User: The target is an archaeal DUF59 domain-containing protein: MATSEQTLQKIKETPYPRPLYAIAIEIKADWKNPSIHAVPYLDVLAVLPSIDSQYGLDSGSTIVVYFLSNALTWRGETARRIKEELNKMLKEVGEIDRVSTSVY
The starting antibody Fv, numbered sequentially along each chain, is: VH: QVQLQQPGAELVKPGASVKLSCKASGYTFTNSDIHWVKQRPGRGLEWIGRILPINGKAAYNEKFKSKATLTVDKPSSTAYMALSSLTSADSAVYYCARVLLPGPPALDYWGQGTTLTVSS VL: QAVVTQESALTTSPGETVTLTCRSSTGAVTTSNYANWVQEKPDHLFTGLIGGTSDRFPGVPARFSGSLIGDKAALTITGGQTEDEAIYFCALWFLLYFVFGGGTKLTVL

Advisor: All structures and binding outcomes here are predicted from models of the binder with its target, and none is measured.

User: What affinity change is expected from light-chain L95K?

Advisor: A decrease is predicted, so the edit is dropped. Light-chain L95, in CDR-L3, rests against the ring of target Y41, and with lysine the binder cannot be placed reliably. A charge probably suits this nonpolar contact poorly.

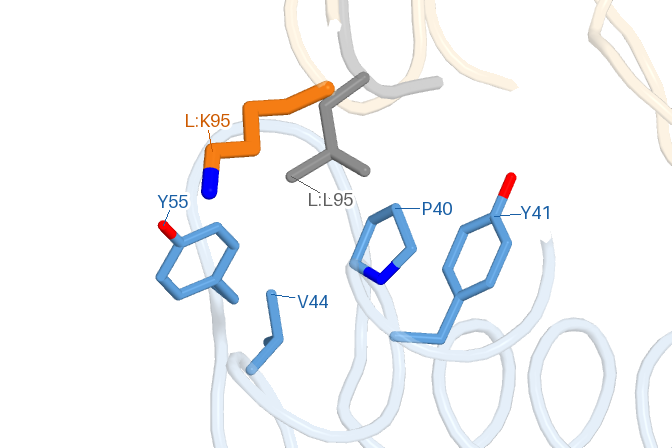
Light-chain L95K near target P40, Y41, V44 and Y55, with the old side chain gray, the new one orange and target residues blue. In every panel, a dashed line is a polar contact in that particular model; the text counts only contacts that most of the models share.

User: How does light-chain L96K affect binding strength?

Advisor: Predicted strength falls sharply, and leucine stays. It nestles against target Y41, D58 and Y66, whereas the lysine variant has no dependable pose. Pairing with target D58 might seem attractive, but burying a charge between tyrosines probably costs more than it returns.

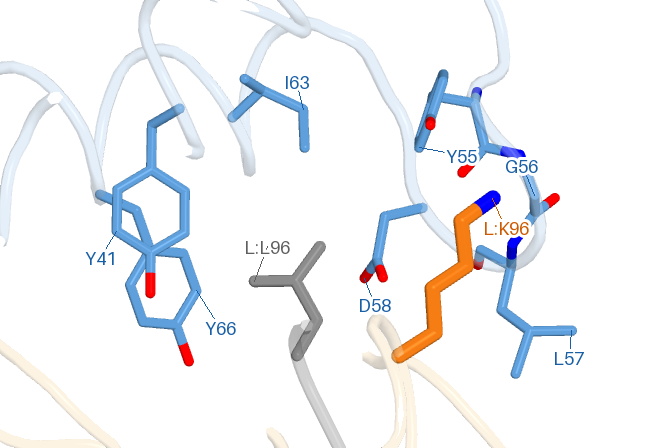
Light-chain L96K, laid onto the earlier pose, near target Y41, D58, I63 and Y66.

User: Does heavy-chain K57S hurt binding?

Advisor: Yes, it is predicted to, and is not kept. This CDR-H2 lysine only grazes target S59, S61 and T62, while serine hydrogen-bonds to target T62. The new bond does not explain the decline; the lost length or positive charge may matter more.

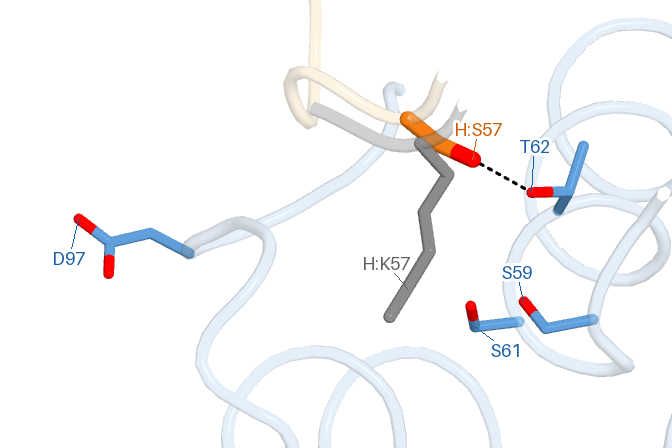
Heavy-chain K57S near target S59, S61, T62 and D97.

User: What does heavy-chain L52F do to the bound state?

Advisor: The modelled bound state is greatly destabilised, so leucine remains. It lies in CDR-H2 against T62, V65 and Y66 of a target helix. Phenylalanine leaves the pose uncertain, suggesting that a rigid ring is too bulky for this spot.

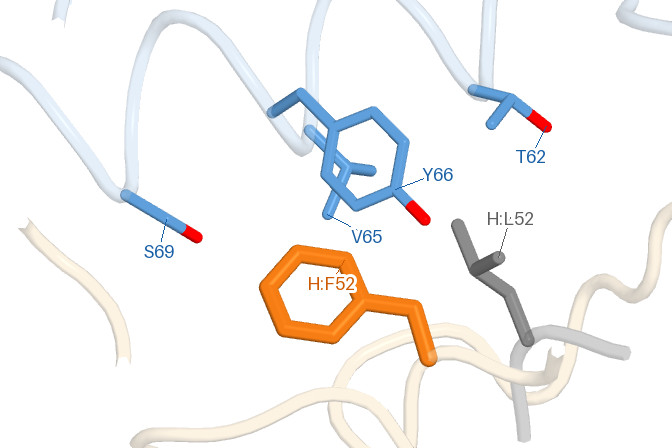
Heavy-chain L52F near target T62, V65, Y66 and S69.

User: How should affinity change with heavy-chain I54Y?

Advisor: It is predicted to drop, and the working design is still the starting one. Heavy-chain I54 makes a nonpolar contact with target V65 on the same helix. Tyrosine yields no trustworthy placement, perhaps because it is too large there.

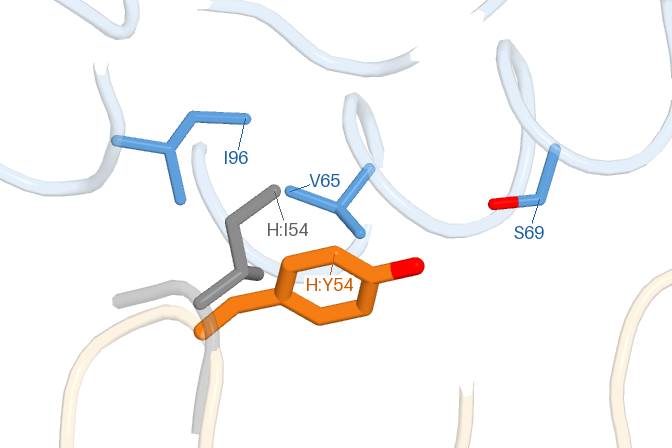
Heavy-chain I54Y near target V65, S69 and I96.

User: What is the impact of light-chain L95I on binding strength?

Advisor: Predicted strength increases, and the edit joins the working design. Isoleucine gives up leucine's contact with target Y41 and only brushes target P40 and Y55. Elsewhere, heavy-chain W47 and light-chain Y97 come to rest on target L57, while heavy-chain L52 leaves target T62 and heavy-chain I54 leaves target V65. The benefit may come from a shifted fit that better covers target L57.

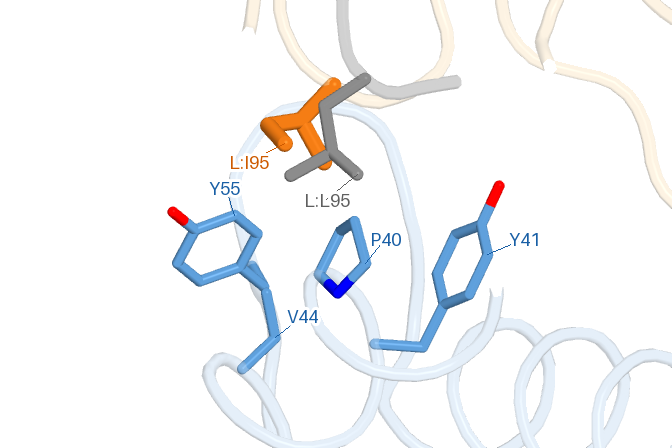
Light-chain L95I near target P40, Y41, V44 and Y55.

User: Does combining heavy-chain L52D with light-chain Y34F and L96I hurt binding?

Advisor: Yes, severely in the prediction, and all are discarded. Beforehand, heavy-chain L52 meets target V65 and Y66, light-chain Y34 skims target I36, H37 and P40, and light-chain L96 sits against target Y41, D58 and Y66. Afterwards no pose is reliable. Aspartate on a nonpolar patch is a plausible cause, but the lost tyrosine hydroxyl or isoleucine's different branching could also contribute.

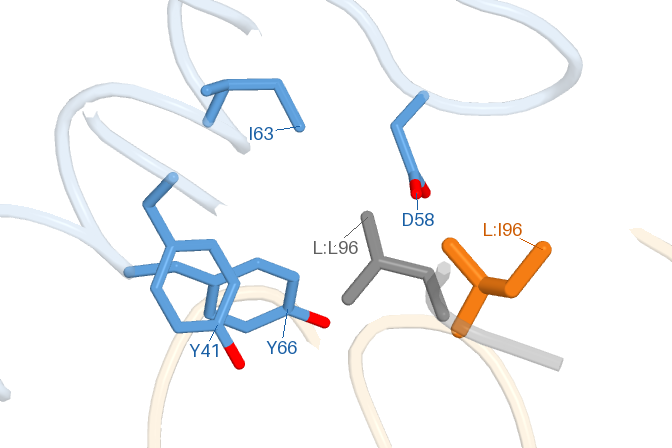
Light-chain L96I near target Y41, D58, I63 and Y66.

User: How does the bound state respond to heavy-chain N55Y and A59Y with light-chain L96W?

Advisor: It is predicted to be much less stable, so none is retained. In the working design, heavy-chain N55 touches target E95, heavy-chain A59 lies against target L57, and light-chain L96 keeps its place by target Y41, D58 and Y66. The variant's placement is unresolved. The added rings may crowd the interface, though no single one can be blamed.

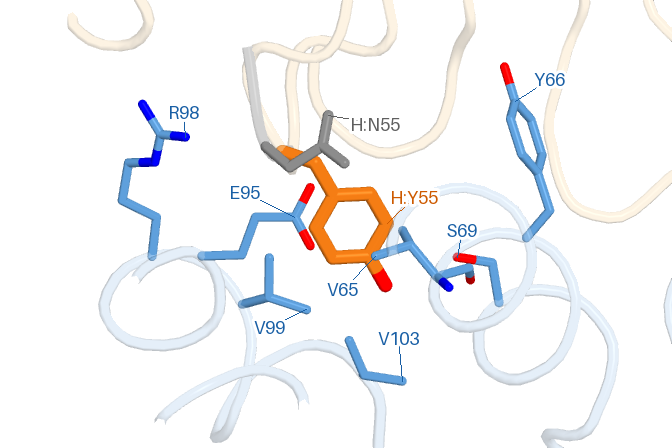
Heavy-chain N55Y, laid onto the earlier pose, near target V65, Y66, S69 and E95.

User: What is the expected affinity change for heavy-chain P102E?

Advisor: A large predicted increase, and the working design takes it. This CDR-H3 proline sits against target N70 and L72, whereas glutamate makes only light contact with those and target S69. Neighbouring heavy-chain L101 gains a backbone hydrogen bond to target N70, while heavy-chain K57 loses a salt bridge and contact with target E95. Removing proline's constraint may let the loop settle better against the end of the target helix.

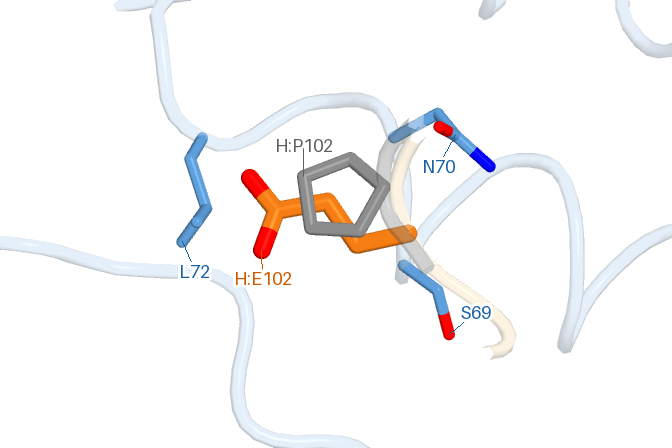
Heavy-chain P102E near target S69, N70 and L72.

User: How do heavy-chain D33A and N55T with light-chain F57L affect binding strength?

Advisor: Predicted strength rises, and all are carried forward. In CDR-H1, alanine replaces aspartate's hydrogen bond to target Y66 with a faint touch. Heavy-chain N55 grazes target S61, T62 and V65, and threonine only V65. Light-chain position 57, in CDR-L2, has no lasting target contact either way. Heavy-chain K57 also loses hydrogen bonds to target S59 and S61, and light-chain L96 leaves target Y41. These contacts do not explain the gain, and no edit can be credited alone.

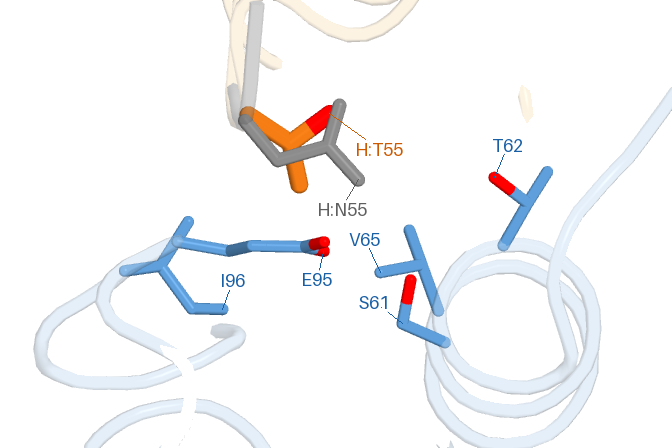
Heavy-chain N55T near target S61, T62, V65 and E95.

User: Do heavy-chain T55N, E102Y and G103D together hurt binding?

Advisor: Yes, binding is predicted to weaken, so the working design stands. Heavy-chain position 55 brushes target V65 either way. Heavy-chain E102, which rests on target S69 and L72 in the current model, becomes a tyrosine that only skims target S69 and N70. Heavy-chain D103 preserves glycine's backbone hydrogen bond to target N70. Looser contact or reduced loop flexibility could be responsible, but the edits cannot be separated.

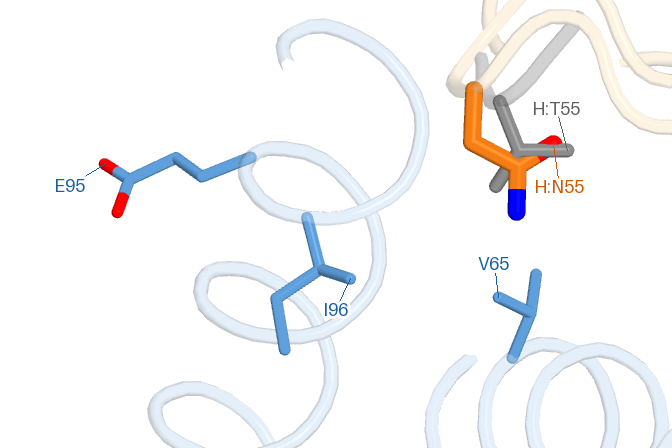
Heavy-chain T55N near target V65, E95 and I96.

User: How would you characterise the effect of heavy-chain L52I on the bound state?

Advisor: The modelled bound state is essentially unaltered, and leucine is kept. Leucine contacts target V65 and Y66, while isoleucine contacts target T62 and Y66. Given the phenylalanine result, the site appears to prefer a medium aliphatic side chain, with some freedom in its branching.

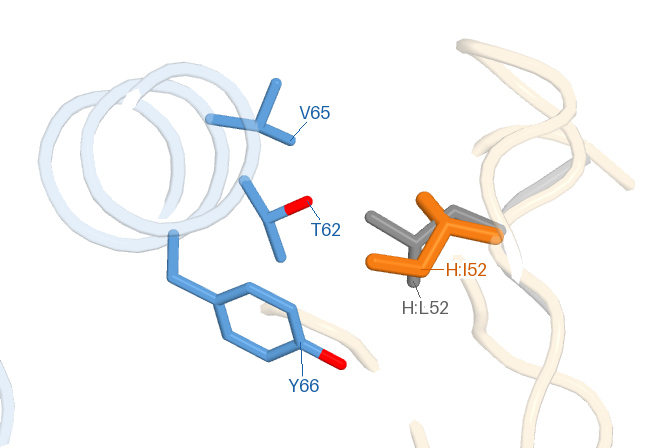
Heavy-chain L52I near target T62, V65 and Y66.

User: What affinity change is expected from heavy-chain K57R?

Advisor: None to speak of is predicted, so lysine stays. Where lysine lightly touches target S59, S61 and T62, arginine forms a hydrogen bond to target S61 and a salt bridge with target D97. Such peripheral bonds may gain little over bonds to water. Alongside serine's decline, this suggests that either long, basic side chain serves.

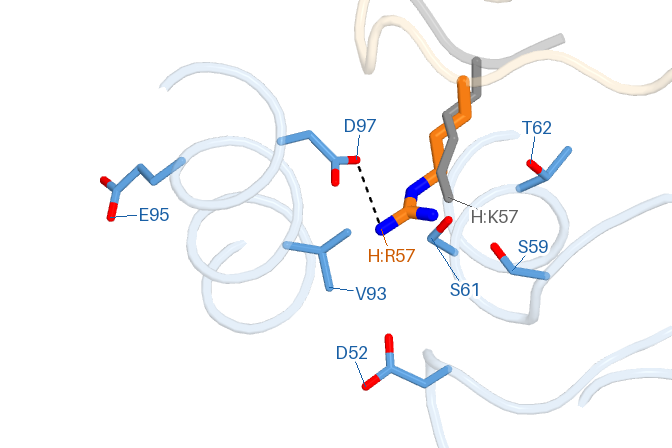
Heavy-chain K57R near target S59, S61, T62 and D97.

User: What does heavy-chain R50T do to binding strength?

Advisor: Predicted strength drops steeply, and the edit is set aside. This CDR-H2 arginine forms a salt bridge with target D58, whereas threonine makes no consistent contact with the target. Heavy-chain L52 also loses target Y66. A new hydrogen bond from heavy-chain K74 to the backbone of target E95 apparently cannot compensate.

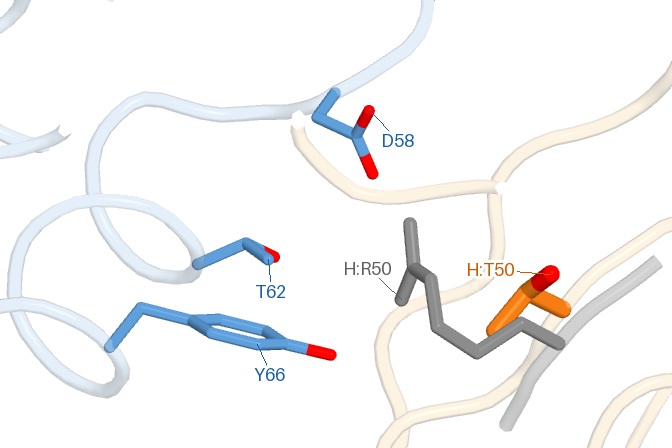
Heavy-chain R50T near target D58, T62 and Y66.

User: Does heavy-chain R50I hurt binding?

Advisor: Yes, a large loss is predicted, and arginine remains. Isoleucine just reaches target D58 and Y66 but cannot form the salt bridge. Since both a polar and a nonpolar replacement fare so poorly, target D58 probably needs a long, positively charged partner.

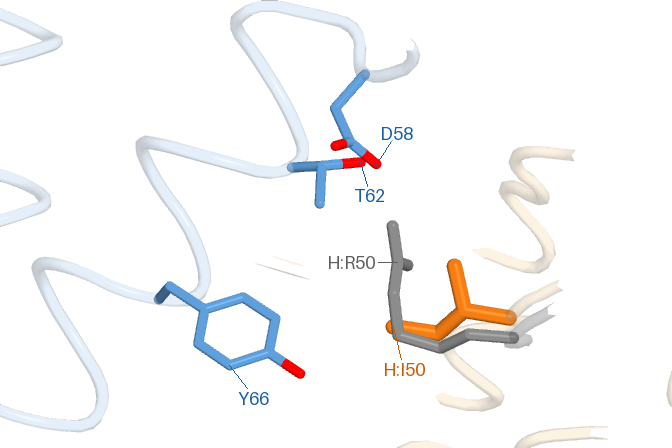
Heavy-chain R50I near target D58, T62 and Y66.

User: How does heavy-chain T55S affect the bound state?

Advisor: Its predicted stability is about the same, so threonine is retained. Threonine grazes target V65, and serine instead grazes target E95 and I96. Neither is closely engaged, which may be why the methyl group matters little.

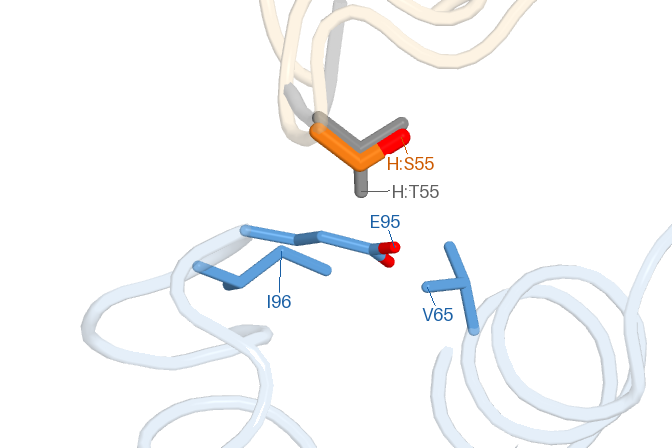
Heavy-chain T55S near target V65, E95 and I96.

User: And the expected affinity change for heavy-chain E102H?

Advisor: Hardly any is predicted, and glutamate stays. Glutamate rests against target S69 and L72; histidine keeps the contact with target L72 and hydrogen-bonds to the backbone of target S69. A negative charge thus seems unnecessary, supporting the idea that the earlier gain comes from replacing proline.

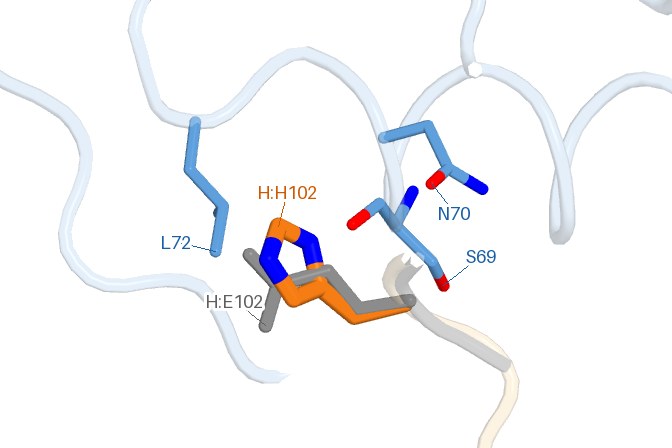
Heavy-chain E102H near target S69, N70 and L72.

User: Which design is best overall, and what does this target want from a binder?

Advisor: The best is the working design carrying heavy-chain D33A, N55T and P102E with light-chain F57L and L95I. It has a confidently modelled interface and is predicted to bind far better than the starting antibody: VH: QVQLQQPGAELVKPGASVKLSCKASGYTFTNSAIHWVKQRPGRGLEWIGRILPITGKAAYNEKFKSKATLTVDKPSSTAYMALSSLTSADSAVYYCARVLLEGPPALDYWGQGTTLTVSS VL: QAVVTQESALTTSPGETVTLTCRSSTGAVTTSNYANWVQEKPDHLFTGLIGGTSDRLPGVPARFSGSLIGDKAALTITGGQTEDEAIYFCALWFILYFVFGGGTKLTVL

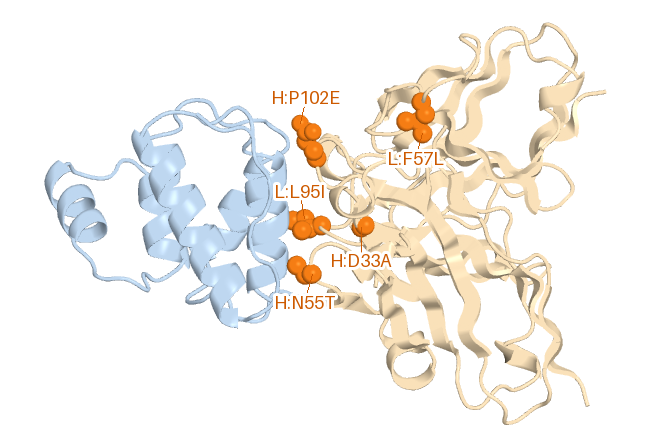
The whole final complex, with the target pale blue, the binder pale orange and side chains that differ from the start as orange spheres.

The predictions favor arginine at heavy-chain 50 to pair with target D58, and medium aliphatic side chains against the target helix: leucine or isoleucine at heavy-chain 52 beside target Y66, and leucine at light-chain 96 against target D58, T62 and Y66. They also favor isoleucine at light-chain 95, with heavy-chain W47 and A59 and light-chain Y97 covering target L57.

In CDR-H3, they favor glutamate or histidine over proline at heavy-chain 102, next to target L72, with the backbones of heavy-chain L101 and G103 hydrogen-bonding to target N70. Heavy-chain P104 and light-chain Y34 meet target H37, the tyrosine adding a hydrogen bond, though neither position is tested alone. At the edge, lysine or arginine suits heavy-chain 57, and threonine or serine suits heavy-chain 55.

The predictions argue against removing heavy-chain R50, shortening heavy-chain K57 to serine, placing lysine at light-chain 95 or 96, and putting aromatic rings at heavy-chain 52 or 54.